User: The target is the bacterial UPF0102 protein A2278_06070: MPDTRGVGGLGEKIASDFLKKSGYRVIEKNFRSRYGEIDIIALDGQDIVFVEVKLRNNLSFGSGREAVSPAKQLRIIKSAVDYIKKKSLEGRNVRFDVIEVCGRRDTVEHIKSAFGSSRLYTL
The starting nanobody is: QVQLQESGGGLVQPGGSLRLSCAASGRTPSDYDMSWFRQAPGKEREFVAVAILDLPLIFYADSVQGRFTVSRDDAKNTVYLQMNSLKPEDTAVYYCAILDQIGRNLIIVYWGQGTQVTVSS

The predicted pose of the binder on its target:
Amino acid sequence: MPDTRGVGGLGEKIASDFLKKSGYRVIEKNFRSRYGEIDIIALDGQDIVFVEVKLRNNLSFGSGREAVSPAKQLRIIKSAVDYIKKKSLEGRNVRFDVIEVCGRRDTVEHIKSAFGSSRLYTL
Amino acid sequence: QVQLQESGGGLVQPGGSLRLSCAASGRTPSDYDMSWFRQAPGKEREFVAVAILDLPLIFYADSVQGRFTVSRDDAKNTVYLQMNSLKPEDTAVYYCAILDQIGRNLIIVYWGQGTQVTVSS
Repeated sequence: MPDTRGVGGLGEKIASDFLKKSGYRVIEKNFRSRYGEIDIIALDGQDIVFVEVKLRNNLSFGSGREAVSPAKQLRIIKSAVDYIKKKSLEGRNVRFDVIEVCGRRDTVEHIKSAFGSSRLYTL
Repeated sequence: QVQLQESGGGLVQPGGSLRLSCAASGRTPSDYDMSWFRQAPGKEREFVAVAILDLPLIFYADSVQGRFTVSRDDAKNTVYLQMNSLKPEDTAVYYCAILDQIGRNLIIVYWGQGTQVTVSS
């Protein structure tokens, strides 16, 4: 059960546990770069998955999902590039996912490829 | 300050092609990972593509994968979005954007003014 202040860490633990139960290998949490932070980095087979964890609370009036902002998407993407370089992972497919954690802790929504992917394409 | 200007939008039939351009002034685009976003009426701005300067990596939204291609012409400070096999759901205002670091701790995104793409029969 998250409150707003402690929820970042608890929400990320819930998302991490969900990924592990779903067959992912969580390889890094809270990776920091000069552009920002990536909440969870995991492997889905051979693919590298960069995961943003979003928290929903029971007080949200039940309209649409809050999307990850374009600015945040770009920060995550550039941070992922830093990670790929740092770990020499340039040869793998890449995906950006969102996991939404409900304030009740009853629901986790996993949105695969929420804002993009890369297959080994070059210019 | 950086200014971005998109061009190349227009009206095209389904299955057609368009090539968008994004030109930067003030700083050279060779210093930036230039990206494309789009916004359909009544929807939020969504990611389309970004070409990474430092690595041979291009990220695409799944909805455009295999149909859109990003390229650069560093001599012209221009990034292109080649859009093939266009569908009505590609109708949107297309924006280019760069993420820039201002000072030591401020990260900001600069946006172009957008160019309209309409896919309709």
Where do they meet?

Advisor: The site includes the target's helical face from P70 to K85, strand residues V94, F96 and F115 to S118, and nearby loops. The binder covers it with its three CDR loops and part of its framework. Numbering runs sequentially along each chain, not by an antibody scheme. All structures and binding effects here are computed, not measured.

User: Does D54E+F59M+V109L strengthen or weaken the complex?

Advisor: It is predicted to weaken it greatly, leaving no reliable pose. In the starting binder's CDR2, D54 pairs with target K85 and F59 rests against target I77, V94 and F96; V109 in CDR3 touches target A71 and L74. Losing the aromatic ring may matter, but three simultaneous substitutions obscure the cause.

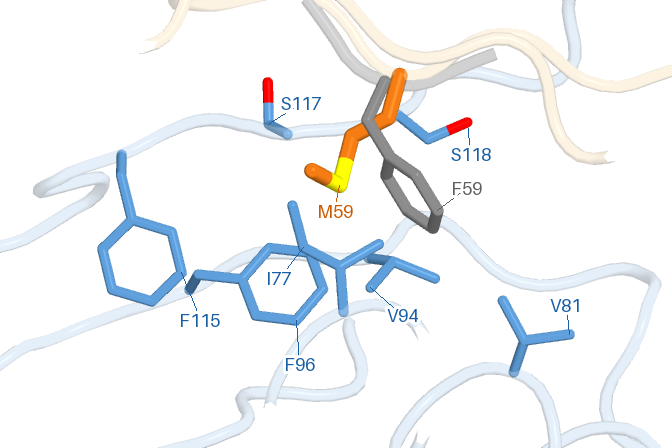
F59M overlaid on the earlier pose near target I77, V94 and F96, with the old side chain gray, the new one orange and target residues blue. These views use one predicted model apiece and draw its polar contacts as dashes; the text counts only contacts that most of the models share.

User: Is binding lost with S35D+L57F+F59S?

Advisor: Yes, predicted binding declines sharply, and the pose shifts. The binder's D35 in CDR1 gains a salt bridge to target K78, and F57 in CDR2 reaches target V81 and L120 to T122. But S59 gives up the ring's hydrophobic contacts, and binder Y60 loses its backbone bond to target S117. The gains apparently cannot compensate.

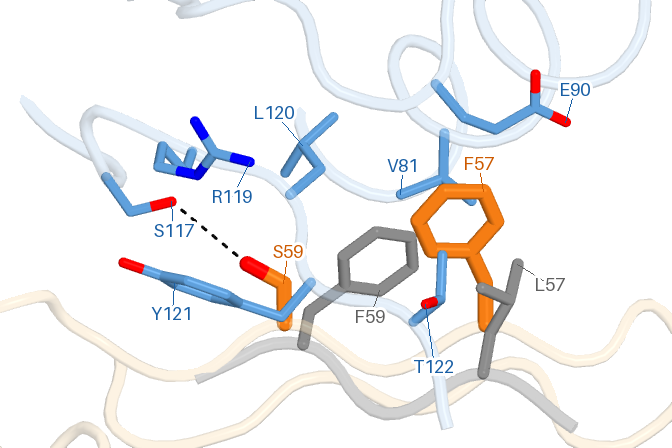
F59S and L57F near target V81 and L120 to T122, with the old binder overlaid on the new pose.

User: Is D33G+L55F+I58F a gain-of-affinity combination?

Advisor: No, predicted affinity falls steeply, with no dependable pose. Glycine removes the CDR1 carboxylate that pairs with target K78. The phenylalanines add bulk in CDR2, where L55 meets target V81 and K85, and I58 meets target L123. Lost charge or crowding could be responsible.

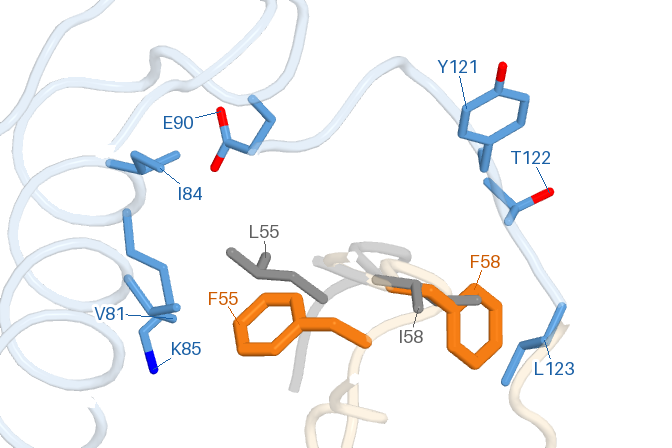
L55F and I58F overlaid on the earlier pose near target V81, K85 and L123.

User: Does I52V+L55R give the target a stronger partner than the best design so far?

Advisor: No, a weaker one is predicted. V52 in CDR2 still touches target V81, but R55 finds no lasting contact, and binder D54 loses its salt bridge to target K85. Arginine plausibly suits neither the nonpolar valine nor the positive lysine that leucine lies against.

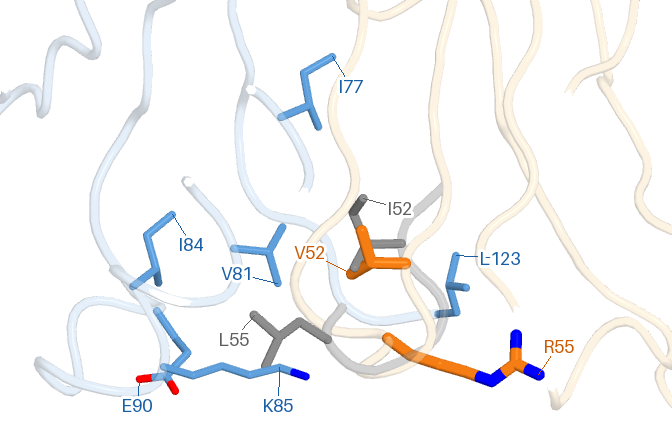
L55R and I52V near target V81, I84 and K85.

User: Does D33Y+F59L strengthen or weaken the complex?

Advisor: It weakens it considerably in the prediction, and no clear pose emerges. Tyrosine cannot form a salt bridge with target K78, and leucine offers less surface than phenylalanine to target I77, V94 and F96. Either loss could explain it.

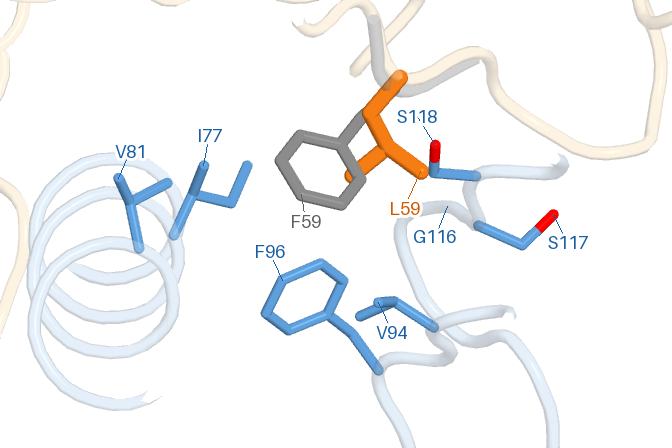
F59L overlaid on the earlier pose near target I77, V94 and F96.

User: Is binding lost with D54L+I58K?

Advisor: No, predicted binding improves, making this the best design so far. L54 trades the salt bridge for packing against target V81 and K85, and binder L55 now reaches target I84. K58 lets go of target L123 but keeps its backbone bond to target S118. Broader hydrophobic coverage of the helix may be the benefit, though neither substitution is tested alone.

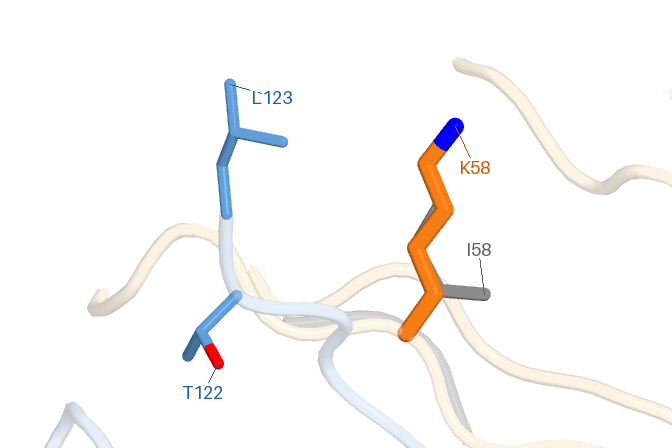
I58K near target T122 and L123.

User: On that new background, is L54D+L57W+F59M a gain-of-affinity combination?

Advisor: No, modelled affinity drops substantially. D54 recovers its salt bridge to target K85, and W57 covers target V81, I84, V94 and L120. However, M59 loses target V81, V94 and S118. Extra packing at 57 seemingly fails to offset the changes at 54 and 59.

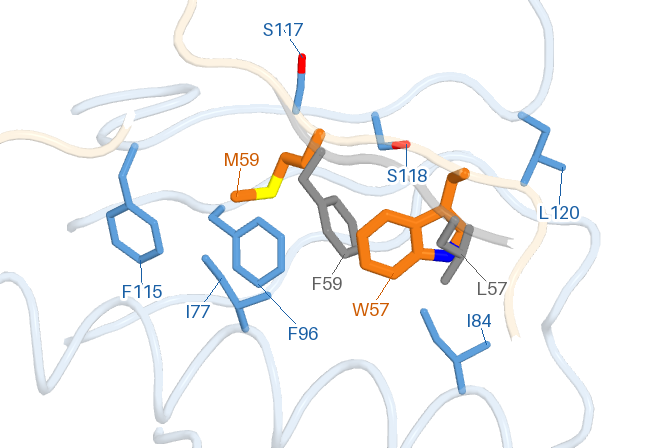
F59M and L57W near target I77, I84, F96 and L120.

User: Does D33G+K58N make a stronger partner than the best design so far?

Advisor: No, a far weaker one is expected, with no trustworthy pose. K58 binds target S118 through its backbone, which asparagine could also do. That points tentatively to the lost pairing of binder D33 with target K78, or to glycine loosening CDR1.

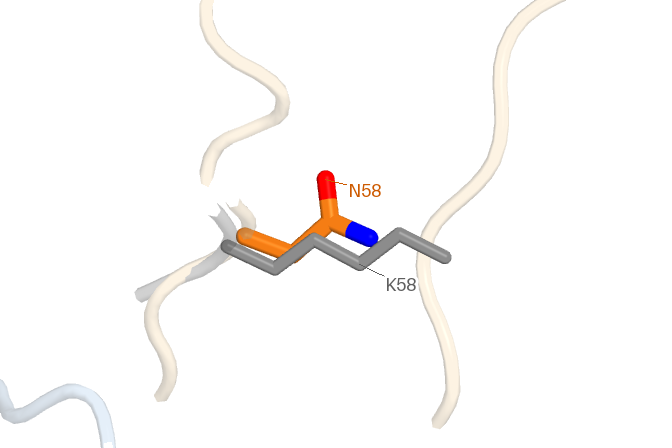
K58N overlaid on the earlier pose, with no target residue close enough to draw.

User: Does S35W+I107D strengthen or weaken the complex?

Advisor: The prediction is a much weaker complex. D107 in CDR3 swaps packing on target Y35 and R75 for a salt bridge to R75. W35 presses against target L74, I77 and K78, where serine only grazes L74, while binder L55 loses target V81 and I84. The bulky tryptophan may disturb how the binder sits.

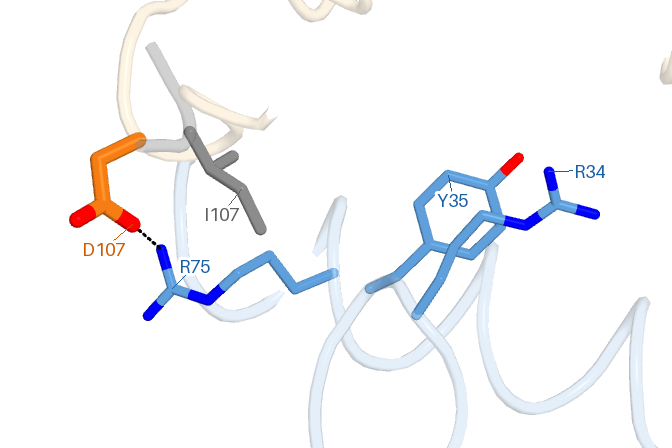
I107D near target R34, Y35 and R75.

User: Is binding lost with L54Y+K58S+F59K?

Advisor: Yes, computed binding declines severely, and the pose is unresolved. L54 packs against the target helix and K58 makes a backbone bond, but the likeliest problem is K59, which would put a charge among target I77, V81, V94 and F96.

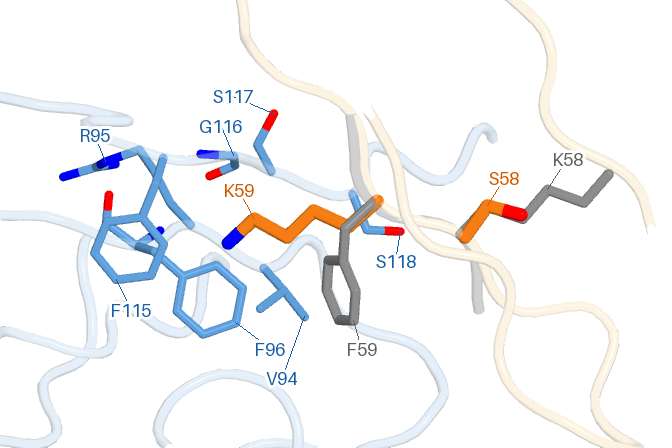
F59K and K58S overlaid on the earlier pose near target V94, F96 and S118.

User: Is S35M+F59H+L99Q a gain-of-affinity combination?

Advisor: No, expected affinity is much lower, without a convincing pose. Histidine makes the ring at 59 smaller and more polar. Glutamine replaces a CDR3 leucine nestled against target Y35, L74, R75 and K78, while methionine enlarges binder position 35. Two hydrophobic contacts probably suffer together.

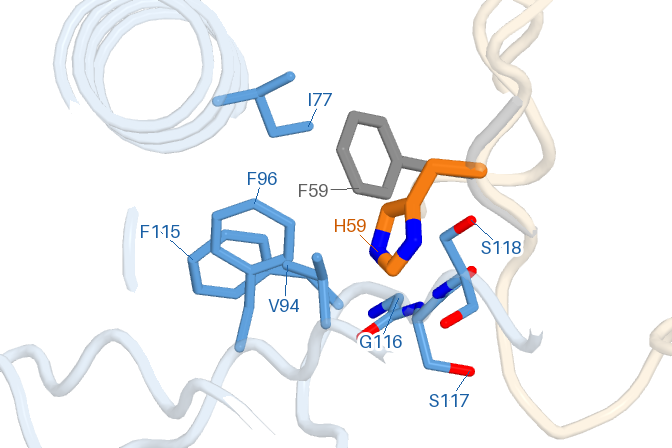
F59H overlaid on the earlier pose near target I77, V94 and F96.

User: Does V50T+L55Y+K58T make a stronger partner than the best design so far?

Advisor: No, the modelled partner is much weaker. T50 in CDR2 brushes target I77 as valine does, and T58 keeps the backbone bond. Y55 gains a hydrogen bond to target E90 but leaves target V81 and I84, possibly a poor trade. Binder Q101 also loses its bond to the backbone of target R34.

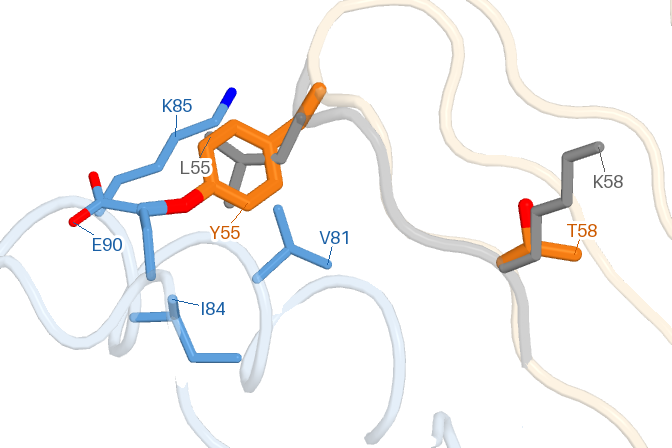
L55Y and K58T near target V81, I84, K85 and E90.

User: Does S35V+I107W strengthen or weaken the complex?

Advisor: It markedly weakens the predicted complex. Binder V35 packs against target L74, but W107 makes no persistent contact where isoleucine touches target Y35 and R75. Binder L55 and L99 lose contacts too, suggesting that the added bulk fits poorly.

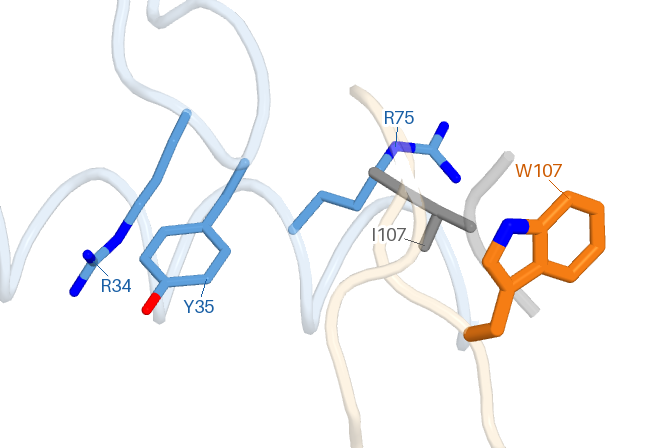
I107W near target R34, Y35 and R75.

User: Is binding lost with M34I+L57R+I107D?

Advisor: No, a gain is predicted, and this becomes the best design so far. Where L57 scarcely reaches the target, R57 hydrogen-bonds to the backbones of target E90, R92 and S118 and packs on target L120. Arginine's reach and multiple donors suit such exposed carbonyls. D107 pairs with target R75, binder L106 gains contacts with target Y35 and R75, and I34 in CDR1 stays off the interface. Credit cannot be divided, but I107D is evidently tolerable, casting suspicion on S35W in the earlier candidate.

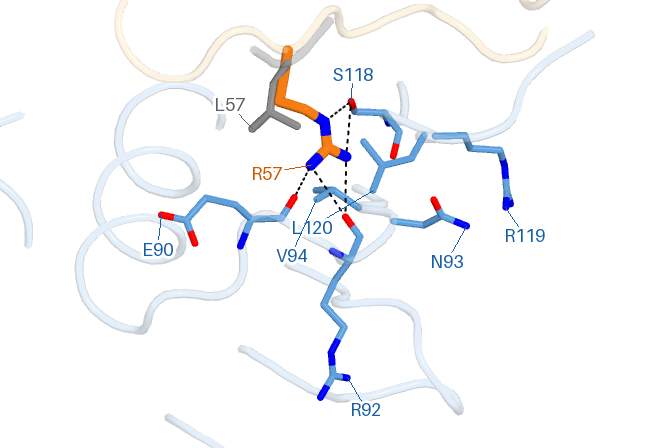
L57R near target E90, R92, S118 and L120.

User: Starting from that design, is R57H+L99V a gain-of-affinity combination?

Advisor: No, it greatly reduces predicted affinity, and no firm pose remains. Histidine is probably too short to reproduce arginine's hydrogen bonds, and valine may fall short of target A71, L74 and R75, which L99 touches.

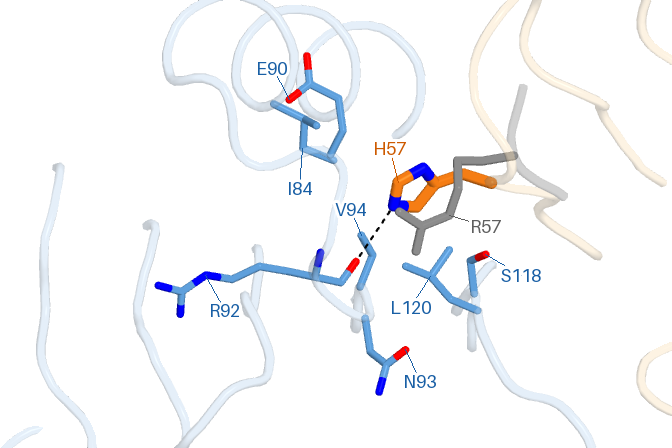
R57H near target E90, R92 and S118.

User: Does I52S+F59K+V109L make a stronger partner than the best design so far?

Advisor: No, it is computed to be far weaker, with an uncertain pose. Serine removes the nonpolar side chain facing target V81, lysine again brings charge to the hydrophobic patch, and leucine adds bulk beside target A71. The first two seem the likelier causes.

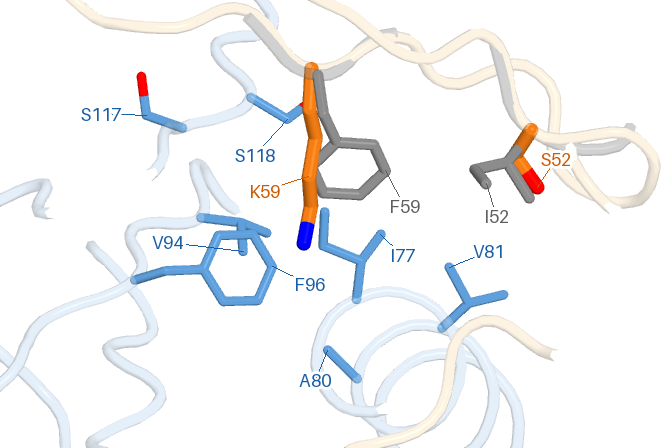
F59K and I52S overlaid on the earlier pose near target I77, V81 and F96.

User: Does L55D+F59I strengthen or weaken the complex?

Advisor: It is expected to weaken it greatly. D55 only skims the helix that leucine packs against. I59 keeps target I77 and F96 but loses target V81, V94 and S118, and binder R57 loses its bonds to S118. Being hydrophobic may not suffice at 59 without the ring's breadth.

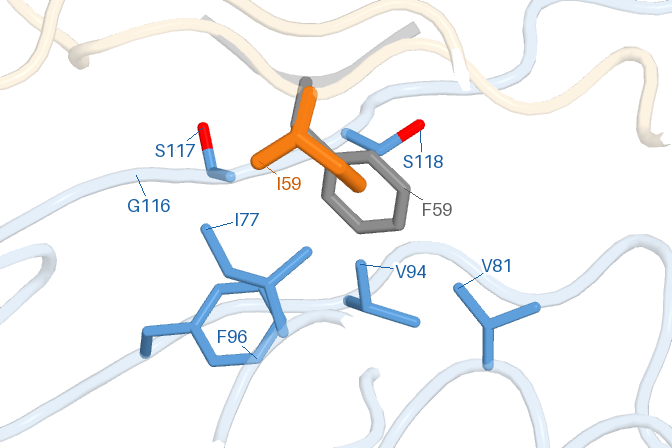
F59I near target I77, V81, V94 and F96.

User: Is binding lost with S35L+L106F?

Advisor: Yes, predicted binding declines heavily, with no credible pose. L106 in CDR3 packs on target Y35 and R75 and bonds to R75 through its backbone. Phenylalanine might disrupt that fit, or leucine at binder position 35 might crowd target L74.

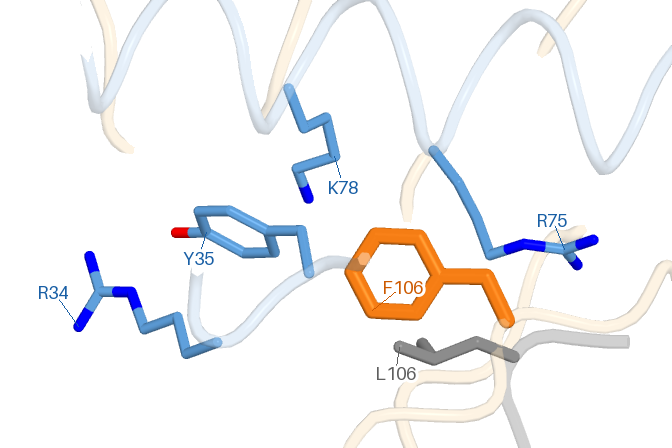
L106F near target Y35, R75 and K78.

User: Which design comes out best, and what does this target want?

Advisor: The best carries M34I+D54L+L57R+I58K+I107D, with a confidently modelled interface and better predicted binding than the start: QVQLQESGGGLVQPGGSLRLSCAASGRTPSDYDISWFRQAPGKEREFVAVAILLLPRKFYADSVQGRFTVSRDDAKNTVYLQMNSLKPEDTAVYYCAILDQIGRNLDIVYWGQGTQVTVSS

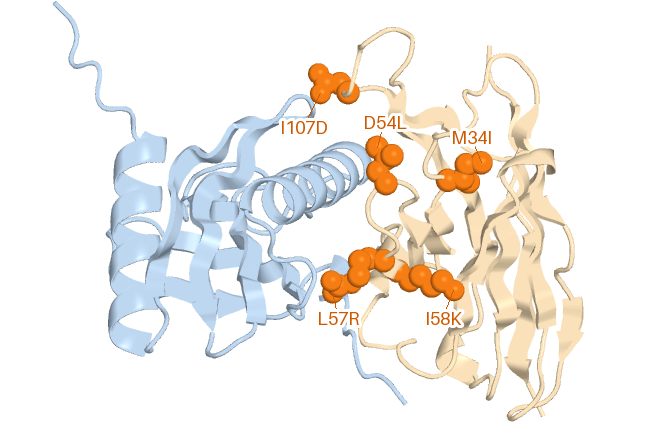
The whole final complex, with the target pale blue, the binder pale orange and side chains that differ from the start as orange spheres.

The predictions favor a hydrophobic center. Binder F59 spans target I77, V81, V94 and F96, and every candidate replacing it fares far worse, although always alongside other substitutions. Aliphatic I52, L54 and L55 suit the helix around target V81 to K85. Binder L99, L106 and V109, with framework F37, F47 and W111, cover its earlier turns and neighboring residues.

Around that center, the predictions favor matched polar groups: binder D33 against target K78, D107 against target R75, and R57 reaching the backbones of target E90, R92 and S118. Binder K58 and Y60 supply backbone bonds to target S118 and S117, and D62 bonds to target S113 and S117.

They argue against replacing D33 or F59, putting charged or aromatic side chains at 55, shortening R57 or L99, and enlarging the binder's S35. Those cautions are inferred from combined substitutions, and they suggest that a new contact is seldom worth disturbing the existing fit.